The target is a SWIM-type domain-containing protein from Halobacteria, and the sequence used here may represent just one domain of it.

Target sequence: MNIDEKTIRNLCTDPAFERGQKYRNEGRIQRIERFDVVATAIVQGSSQYDVTVERGEGTIDARCTCPYDGAGECKHVVAVLLDVAADTPRDESERVESALQNVSADGLRTFLRDVLAEHPDLRDRFLARFGDTCKSVEEYRVEIEQLFDRHAQDYPVVTDAIDFSHFFELAERYHERERYLKAATVYRALFEGIDNNGVRIDAAYDHYAKALQSALDGYVKCVLAADPDQGEFEKYISVLEDQAASEHSANTEQFYRAIDDLEERR

The binder is an 86-residue minibinder with two helices joined by a loop.

Starting sequence: MDLIILIIALLIAFIESVRWYRRRQRELRELYRRSSKRMSPDERKKLEKFVERSMAKTTDVFFERLIANFDYIFRLFRKYLRRRRR

Modelled complex:
């Protein structure tokens, strides 16, 4: 990963850059690991924040679980980028490739089976990519509710940005395989789960509104791609109507707009 | 008869929106009441500010919800009228 300071300055505001330098110099990066073009770190701020940076062709994609919603990247991302630029972490992908030279296909299958047995998130991603099974809406909703519960353990409202990328990636894997209704199931669980937890979310954060809208956009895309008959189409409309009318919903307009999108583009 | 159906639907949507508004305010007050007992004064002040922002936002959301529901009812009513004309 080749990252220069000029590129980092272009990704953030001047105050964020200065705060990021301070964070790095204070030793707030508690752990940093690199795998190929991806670096992940834990940064100590008000809470522990997870930072992921990925080097692409002329681009840097970054994510942080902090509530920052200002211009450019947050100080936590800046701190991590500065650390990678100054002292590039060892690339763990080289160690993994070296080990792979010596392992048999049967050994890989056994290891993978053991890993999948212990890691439900990886199991879901594996099945989305290679299998024909999908969890129910309720099973995904339970997982999303557990995310909100974990992020509200010490304080009764969620104060950080929950990372929903696992679910968006699952849906994208099903979509790529043209399993549109399975992808729609994941998107449905997302918009229901986020909307149902609106009381626990600080309205100052755009993160959850953006995640909700992305889930609705994905749901619409997948239902349209599935091209259901009129009776099934009306069932997918009913899902949105029921959520818009629910006693939890603060996002009624977004749900009705998604219905409009479905009816217009069909 | 058709106008009566529309008026009843709009009235139901208005009542539902008021019930939603009152429920959301109760939920926020209860959140504060249950949580503030275990908090330091500083944590309590942060939670107070969160609840104040959320209650202020609830009024905006109430009107957004009401307008959205009315617009949707009018759309369904126009569909109903088109089906009768066929």
């Amino acid at each position: 990963m080749n990252i220069d300071e000029k590129t980092i300055r272009n990704l953030c505001t001047d105050p964020a850059f200065e705060r990021g330098q301070k964070y790095r110099n204070e030793g707030r990066i508690q752990r940093i690991e690199r795998f190929d073009v991806v670096a992940t770190a834990i940064v100590q701020g008000s809470s522990q924040y997870d930072v992921t940076v990925e080097r692409g062709e002329g681009t840097i994609d970054a994510r942080c679980t902090c509530p920052y919603d200002g211009a450019g990247e947050c100080k936590h991302v800046v701190a991590v980028l500065l650390d990678v630029a100054a002292d590039t972490p060892r690339d763990e992908s080289e160690r993994v490739e070296s080990a792979l030279q010596n392992v048999s296909a049967d050994g890989l299958r056994t290891f993978l089976r053991d890993v999948l047995a212990e890691h439900p998130d990886l199991r879901d991603r594996f099945l989305a990519r290679f299998g024909d099974t999908c969890k129910s809406v309720e099973e995904y909703r339970v997982e999303i509710e557990q995310l909100f519960d974990r992020h509200a353990q010490d304080y009764p409202v969620v104060t950080d940005a929950i990372d929903f990328s696992h679910f968006f990636e699952l849906a994208e894997r099903y979509h790529e395989r043209e399993r549109y209704l399975k992808a729609a199931t994941v998107y449905r669980a997302l918009f229901e789960g986020i909307d149902n937890n609106g009381v626990r979310i600080d309205a100052a954060y755009d993160h959850y509104a953006k995640a909700l809208q992305s889930a609705l956009d994905g749901y619409v895309k997948c239902v349209l791609a599935a091209d259901p008959d009129q009776g099934e189409f009306e069932k997918y409309i009913s899902v949105l109507e029921d959520q818009a009318a629910s006693e939890h919903s603060a996002n009624t307009e977004q749900f009705y707009r998604a219905i409009d999108d479905l009816e217009e583009r069909r | 008869m058709d106008l009566i159906i529309l008026i009843i639907a709009l009235l139901i949507a208005f009542i539902e929106s008021v019930r939603w508004y009152r429920r959301r305010q109760r939920e926020l007050r209860e959140l504060y009441r249950r949580s503030s007992k275990r908090m330091s004064p500083d944590e309590r002040k942060k939670l107070e500010k969160f609840v104040e922002r959320s209650m202020a936002k609830t009024t905006d959301v109430f009107f957004e919800r009401l307008i959205a529901n009315f617009d949707y009812i009018f759309r369904l009513f126009r569909k109903y009228l088109r089906r009768r004309r066929r």

The site on the target spans three stretches. One is a loop carrying Tyr155, Pro156 and Val157, and another includes Val199, Ile201 and Asp202. The longest runs from Glu241 to Glu263, where two helices rich in acidic residues flank a loop from Ser246 to Ala250. Throughout, residues numbered above 86 belong to the target, and the others named belong to the binder.

All structures and binding changes here come from a model's predictions, and none is measured. Each round mutates the current lead, which is initially the starting design, and is judged against it.

## Round 1: Positions 53 and 75

What happens when we mutate the binder's arginine 53 to lysine and arginine 75 to asparagine?

Result: Computed binding goes down, and the starting design remains the current lead. Both positions lie on helix 2. Lys53 keeps the salt bridge to the target's Asp202, but the short, uncharged Asn75 loses the one Arg75 makes with Asp260. That loss is the likelier cause, although the mutations are not tested separately.

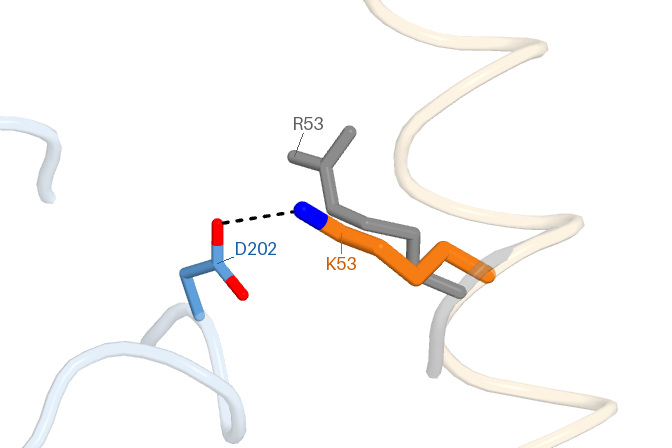
Arginine 53 to lysine beside the target's Asp202, with the old side chain in gray, the new one in orange and the target in blue. In every panel, a dashed line is a polar contact in that particular model; the text goes by what most predictions agree on, which may be fewer bonds.

## Round 2: Positions 47 and 69

How does the binder fare with leucine 47 to asparagine and asparagine 69 to histidine, both on helix 2?

Result: The pair is predicted to be neutral and is not kept. Leu47 rests against the target's Tyr155 and Pro156 and hydrogen-bonds to Tyr155 through its backbone, whereas Asn47 only grazes Pro156. His69 preserves the hydrogen bond to Tyr256 and adds packing against it, while the binder's Glu43 picks up Tyr155. The gains and losses may cancel.

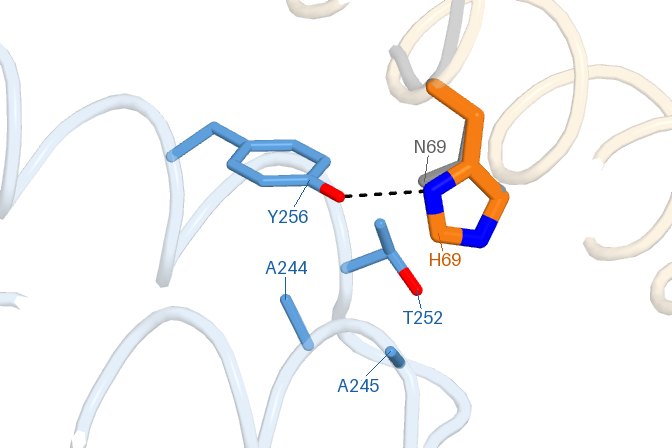
Asparagine 69 to histidine, with the target's Ala244, Ala245, Thr252 and Tyr256.

## Round 3: Positions 23, 47 and 75

What follows from arginine 23 to lysine, leucine 47 to phenylalanine and arginine 75 to glutamine?

Result: This variant is predicted to bind worse, so the current lead stands. On helix 1, Lys23 still touches the target's Glu247 but lacks the salt bridge. Phe47 holds on to Pro156 and loses Tyr155, and Gln75 meets Asp260 with a hydrogen bond in place of a charge pair. Each position gives something up, so none can take the blame alone.

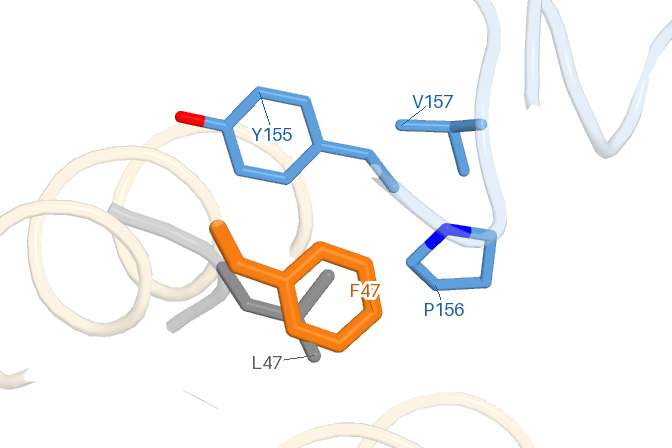
Leucine 47 to phenylalanine beside the target's Tyr155, Pro156 and Val157.

## Round 4: Positions 35 and 69

What if asparagine 69 to histidine is paired with serine 35 to asparagine?

Result: Computed binding goes up, and both mutations enter the current lead. Position 35, on helix 1, lies against the target's Pro156 before and after. His69 retains the hydrogen bond to Tyr256 and also fits against Ala245 and Tyr256. Histidine combines polar nitrogens with a flat ring, which plausibly explains the gain, though Asn35 may contribute.

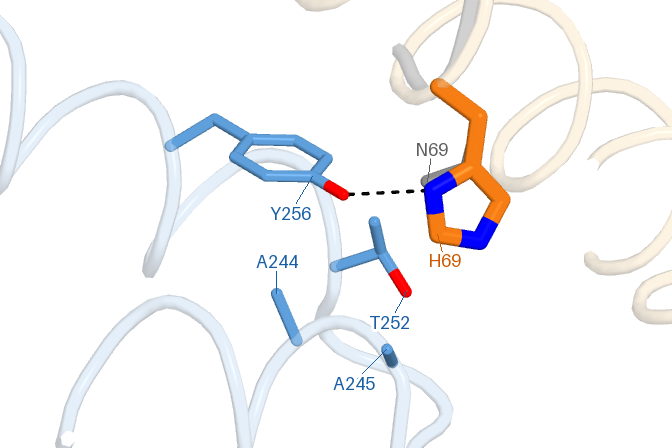
Asparagine 69 to histidine among the target's Ala244, Ala245, Thr252 and Tyr256.

## Round 5: Positions 61 and 69

How does helix 2 respond to valine 61 to methionine and histidine 69 to methionine?

Result: The combination is predicted to be deleterious and is dropped. Met61 contacts the target's Ala250 just as valine does. Met69, however, gives up histidine's packing and hydrogen bond and only brushes Thr252 and Tyr256. On helix 1, Trp20 and Arg24 also lose some contacts with the target loop around His248, suggesting that the disturbance spreads.

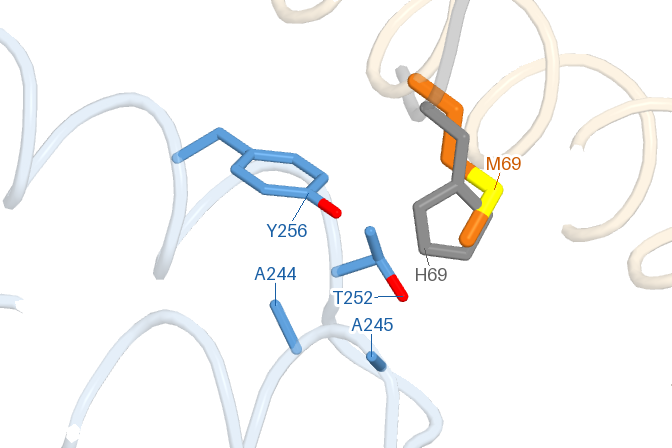
Histidine 69 to methionine, with the target's Ala244, Ala245, Thr252 and Tyr256.

## Round 6: Positions 69 and 75

What do histidine 69 to glutamine and arginine 75 to alanine do together?

Result: Computed binding goes down sharply, and neither is kept. Glutamine can form hydrogen bonds, yet here it hardly reaches the target's Thr252 and Tyr256. Ala75 has neither the length nor the charge to pair with Asp260, and the binder's Trp20 and Leu28 lose packing too. Weakening two nearby attachments on helix 2 at once may explain the size of the drop.

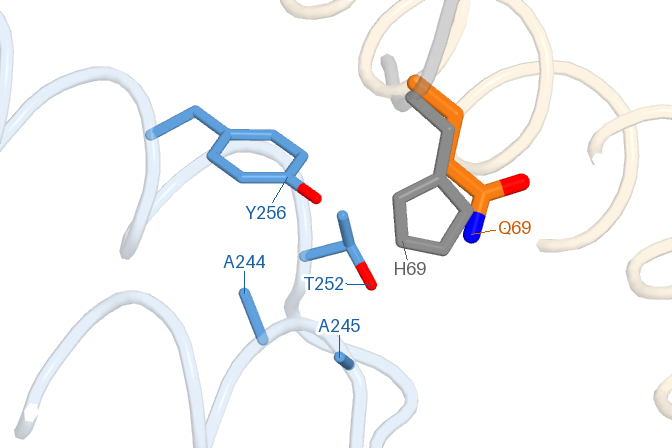
Histidine 69 to glutamine near the target's Ala244, Ala245, Thr252 and Tyr256.

## Round 7: Positions 24, 68 and 75

Where do arginine 24 to threonine, alanine 68 to isoleucine and arginine 75 to histidine take the design?

Result: It is predicted to bind far worse, and the current lead is unchanged. Thr24 loses arginine's packing with the target's Val199 and its hydrogen bond to the His248 backbone. His75 loses the Asp260 salt bridge. Ile68 touches the same residues as alanine (Thr252, Glu253 and Tyr256), so its bulk finds no new partner. The lost arginine contacts are a plausible cause, though crowding at 68 cannot be excluded.

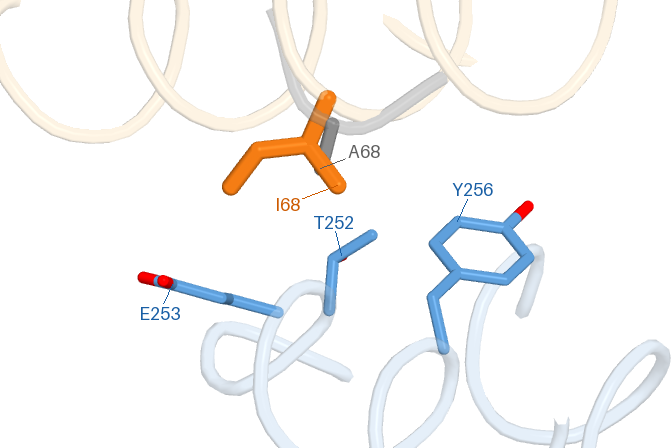
Alanine 68 to isoleucine, with the target's Thr252, Glu253 and Tyr256.

## Round 8: Positions 16 and 50

What is the effect of glutamate 16 to methionine on helix 1 and phenylalanine 50 to valine on helix 2?

Result: Computed binding holds about steady, and the variant is set aside. Glu16 only skims the target, and Met16 makes no lasting contact. The smaller Val50 keeps the target's Val157 and Asp202 but loses Ile201. New packing nearby, including the binder's Leu31 against Val157, may compensate.

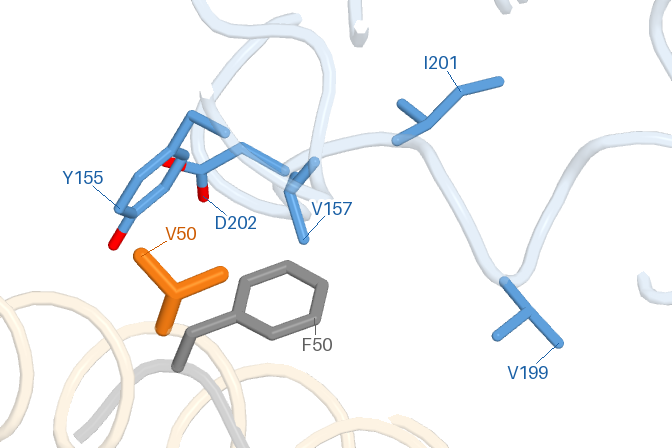
Phenylalanine 50 to valine amid the target's Tyr155, Val157, Val199, Ile201 and Asp202.

## Round 9: Positions 20 and 65

How do tryptophan 20 to phenylalanine and arginine 65 to lysine, one on each helix, play out?

Result: The pair is predicted to be beneficial and joins the current lead. Phe20 gives up tryptophan's hydrogen bonds to the target backbone but lies along Glu247 to Ala250, now including His248. Lys65 keeps hydrogen bonds to Thr252 and the backbones of Ala244, Ser246 and Ser249, losing the one to Ala245. The binder's Arg23 also gains packing with His248, and Lys46 with Tyr155. A closer fit may outweigh the lost hydrogen bonds.

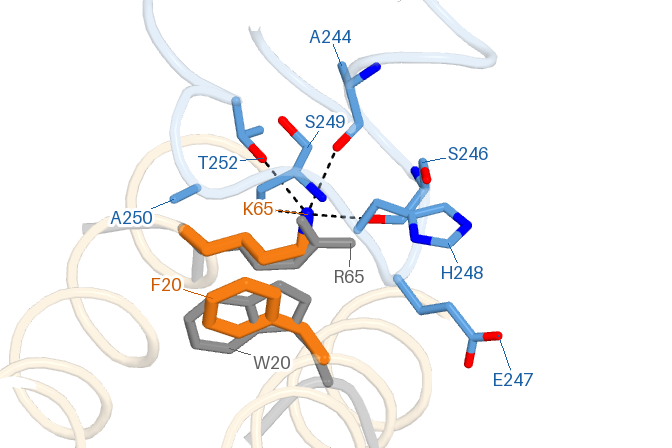
Arginine 65 to lysine and tryptophan 20 to phenylalanine around the target's Ala244, Ser246 to Ala250, and Thr252.

## Round 10: Positions 23 and 69

What comes of arginine 23 to tyrosine with histidine 69 to isoleucine?

Result: The variant is predicted to bind about as well, and the current lead stays. Tyr23 loses the salt bridge to the target's Glu247 and the hydrogen bond to His248 but still leans on both. Ile69 loses the Ala245 contact and the Tyr256 hydrogen bond, yet remains against Tyr256, unlike methionine or glutamine. Packing may therefore matter more than polar bonds at these positions.

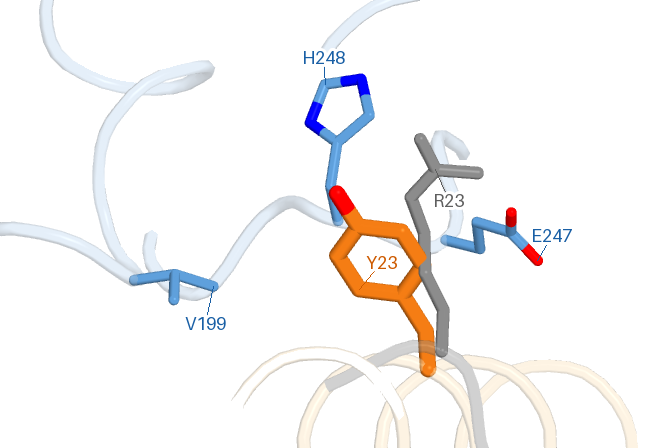
Arginine 23 to tyrosine, with the target's Val199, Glu247 and His248.

## Round 11: Positions 23, 65 and 69

What about arginine 23 to histidine, lysine 65 to leucine and histidine 69 to valine?

Result: Computed binding goes down steeply, and all three are discarded. The model cannot place this binder reliably, so there are no new contacts to interpret. On chemical grounds Leu65 is a suspect, since its side chain cannot replace lysine's hydrogen bonds to the target backbone, but the other mutations may share responsibility.

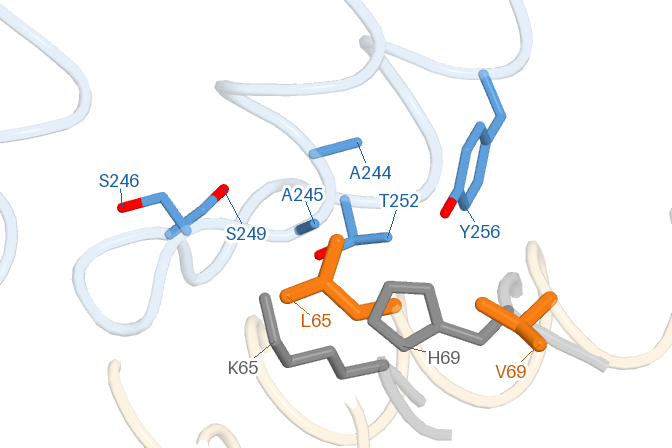
Lysine 65 to leucine and histidine 69 to valine, laid onto the earlier design's pose beside the target's Ala244, Ala245, Ser246, Ser249, Thr252 and Tyr256.

## Round 12: Positions 16, 31 and 76

How does the design respond to glutamate 16 to histidine, leucine 31 to methionine and leucine 76 to lysine?

Result: It is predicted to bind better and becomes the current lead. On helix 1, His16 settles against the target's Ala245, which glutamate only grazes, and the longer Met31 reaches Val199 as well as Pro156. On helix 2, Lys76 forms a salt bridge with Glu241 where leucine has no stable partner. Each adds a contact, so the credit cannot be assigned to one.

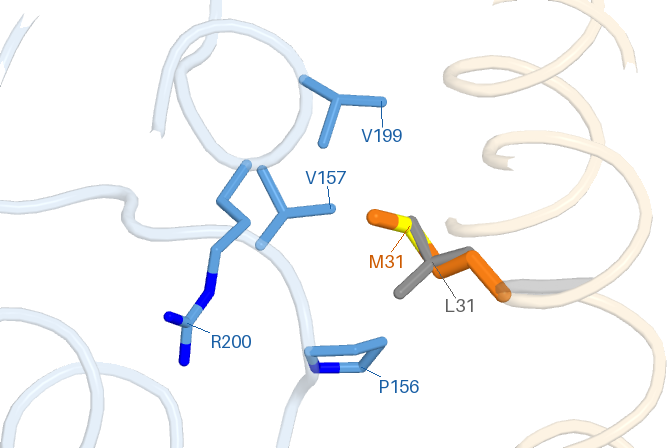
Leucine 31 to methionine, with the target's Pro156, Val157, Val199 and Arg200.

## Round 13: Positions 23, 57 and 79

What happens with arginine 23 to lysine, lysine 57 to glutamate and lysine 79 to leucine?

Result: The set is predicted to be neutral and is not adopted. This time Lys23 preserves the salt bridge to the target's Glu247, along with the packing against Glu247 and His248. Lys57 and Lys79 on helix 2 have no steady partners in the current lead, and their replacements add almost nothing, which may explain the tolerance.

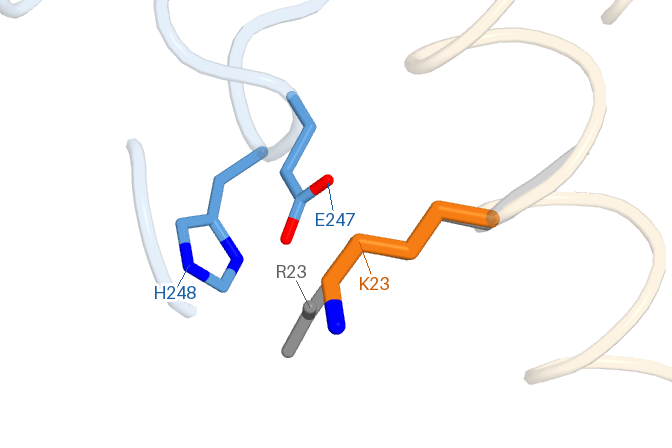
Arginine 23 to lysine beside the target's Glu247 and His248.

## Round 14: Positions 23 and 38

And if arginine 23 to lysine comes with arginine 38 to lysine, also on helix 1?

Result: Computed binding is essentially unchanged, so the current lead remains. Lys23 again reproduces arginine's contacts, and neither residue at 38 engages the target. The binder's His69 loses its contact with Thr252 at no evident cost.

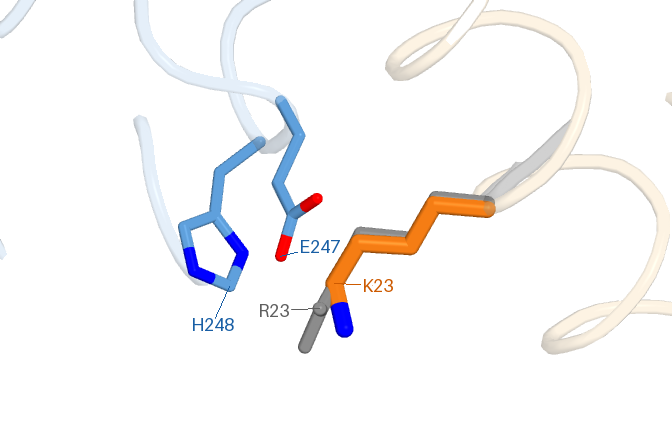
Arginine 23 to lysine, shown with the target's Glu247 and His248.

## Round 15: Positions 23, 47 and 76

What do arginine 23 to glutamine, leucine 47 to glutamine and lysine 76 to alanine bring?

Result: Together they are predicted to be deleterious, and none is kept. Gln23 and Ala76 lose the salt bridges to the target's Glu247 and Glu241, respectively. Gln47 lets go of Tyr155, as do the binder's Met39 and Lys46. Since round 10 tolerates losing the Glu247 bridge, the losses at Tyr155 and Glu241 are the likelier causes.

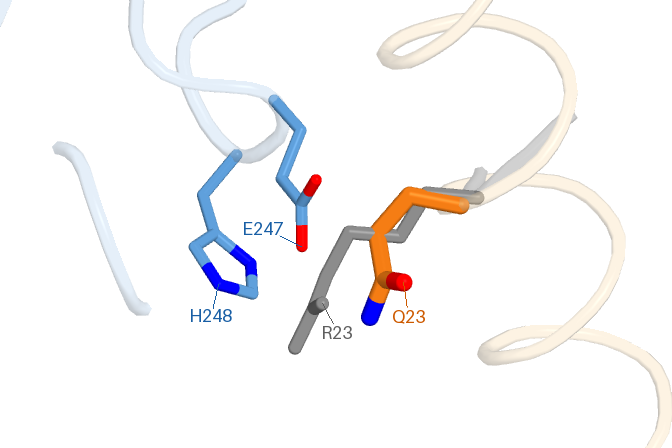
Arginine 23 to glutamine beside the target's Glu247 and His248.

## What this target wants

The best design is the one from round 12, which is predicted to bind far better than the start and has a confidently modelled interface. It carries Asn35 and His69 from round 4, Phe20 and Lys65 from round 9, and His16, Met31 and Lys76 from round 12.

Final sequence: MDLIILIIALLIAFIHSVRFYRRRQRELREMYRRNSKRMSPDERKKLEKFVERSMAKTTDVFFEKLIAHFDYIFRKFRKYLRRRRR

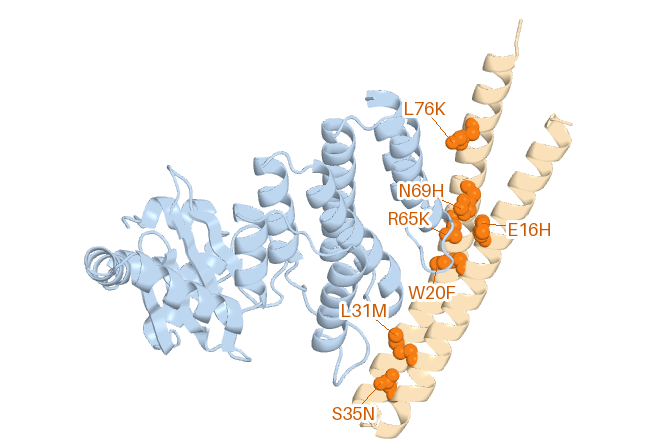
The final complex, with the target in pale blue, the binder in pale orange and the side chains that differ from the start as orange spheres.

The predictions favor long, positively charged side chains facing the target's acidic residues: Arg75 at Asp260, Lys76 at Glu241 and Arg53 at Asp202. Around the target loop from Ser246 to Ala250, they favor an aromatic ring at binder position 20 and a hydrogen bond donor at 65, with phenylalanine and lysine the best pair tried. Position 23 is more forgiving, accepting lysine or tyrosine.

At 69, the favored side chains sit firmly against the target's Tyr256, as histidine and isoleucine do, with the binder's Ala68 and Tyr72 alongside. Hydrophobic residues at 31, 39, 47 and 50 cover the target's patches around Pro156 and Val199, and position 50 appears to tolerate a smaller one.

Because mutations always come in groups here, lessons about single positions remain inferences. With that caution, the predictions argue against replacing Arg75 with a shorter, neutral residue, putting a nonpolar side chain at 65, or loosening the binder's contact with Tyr256 or Tyr155.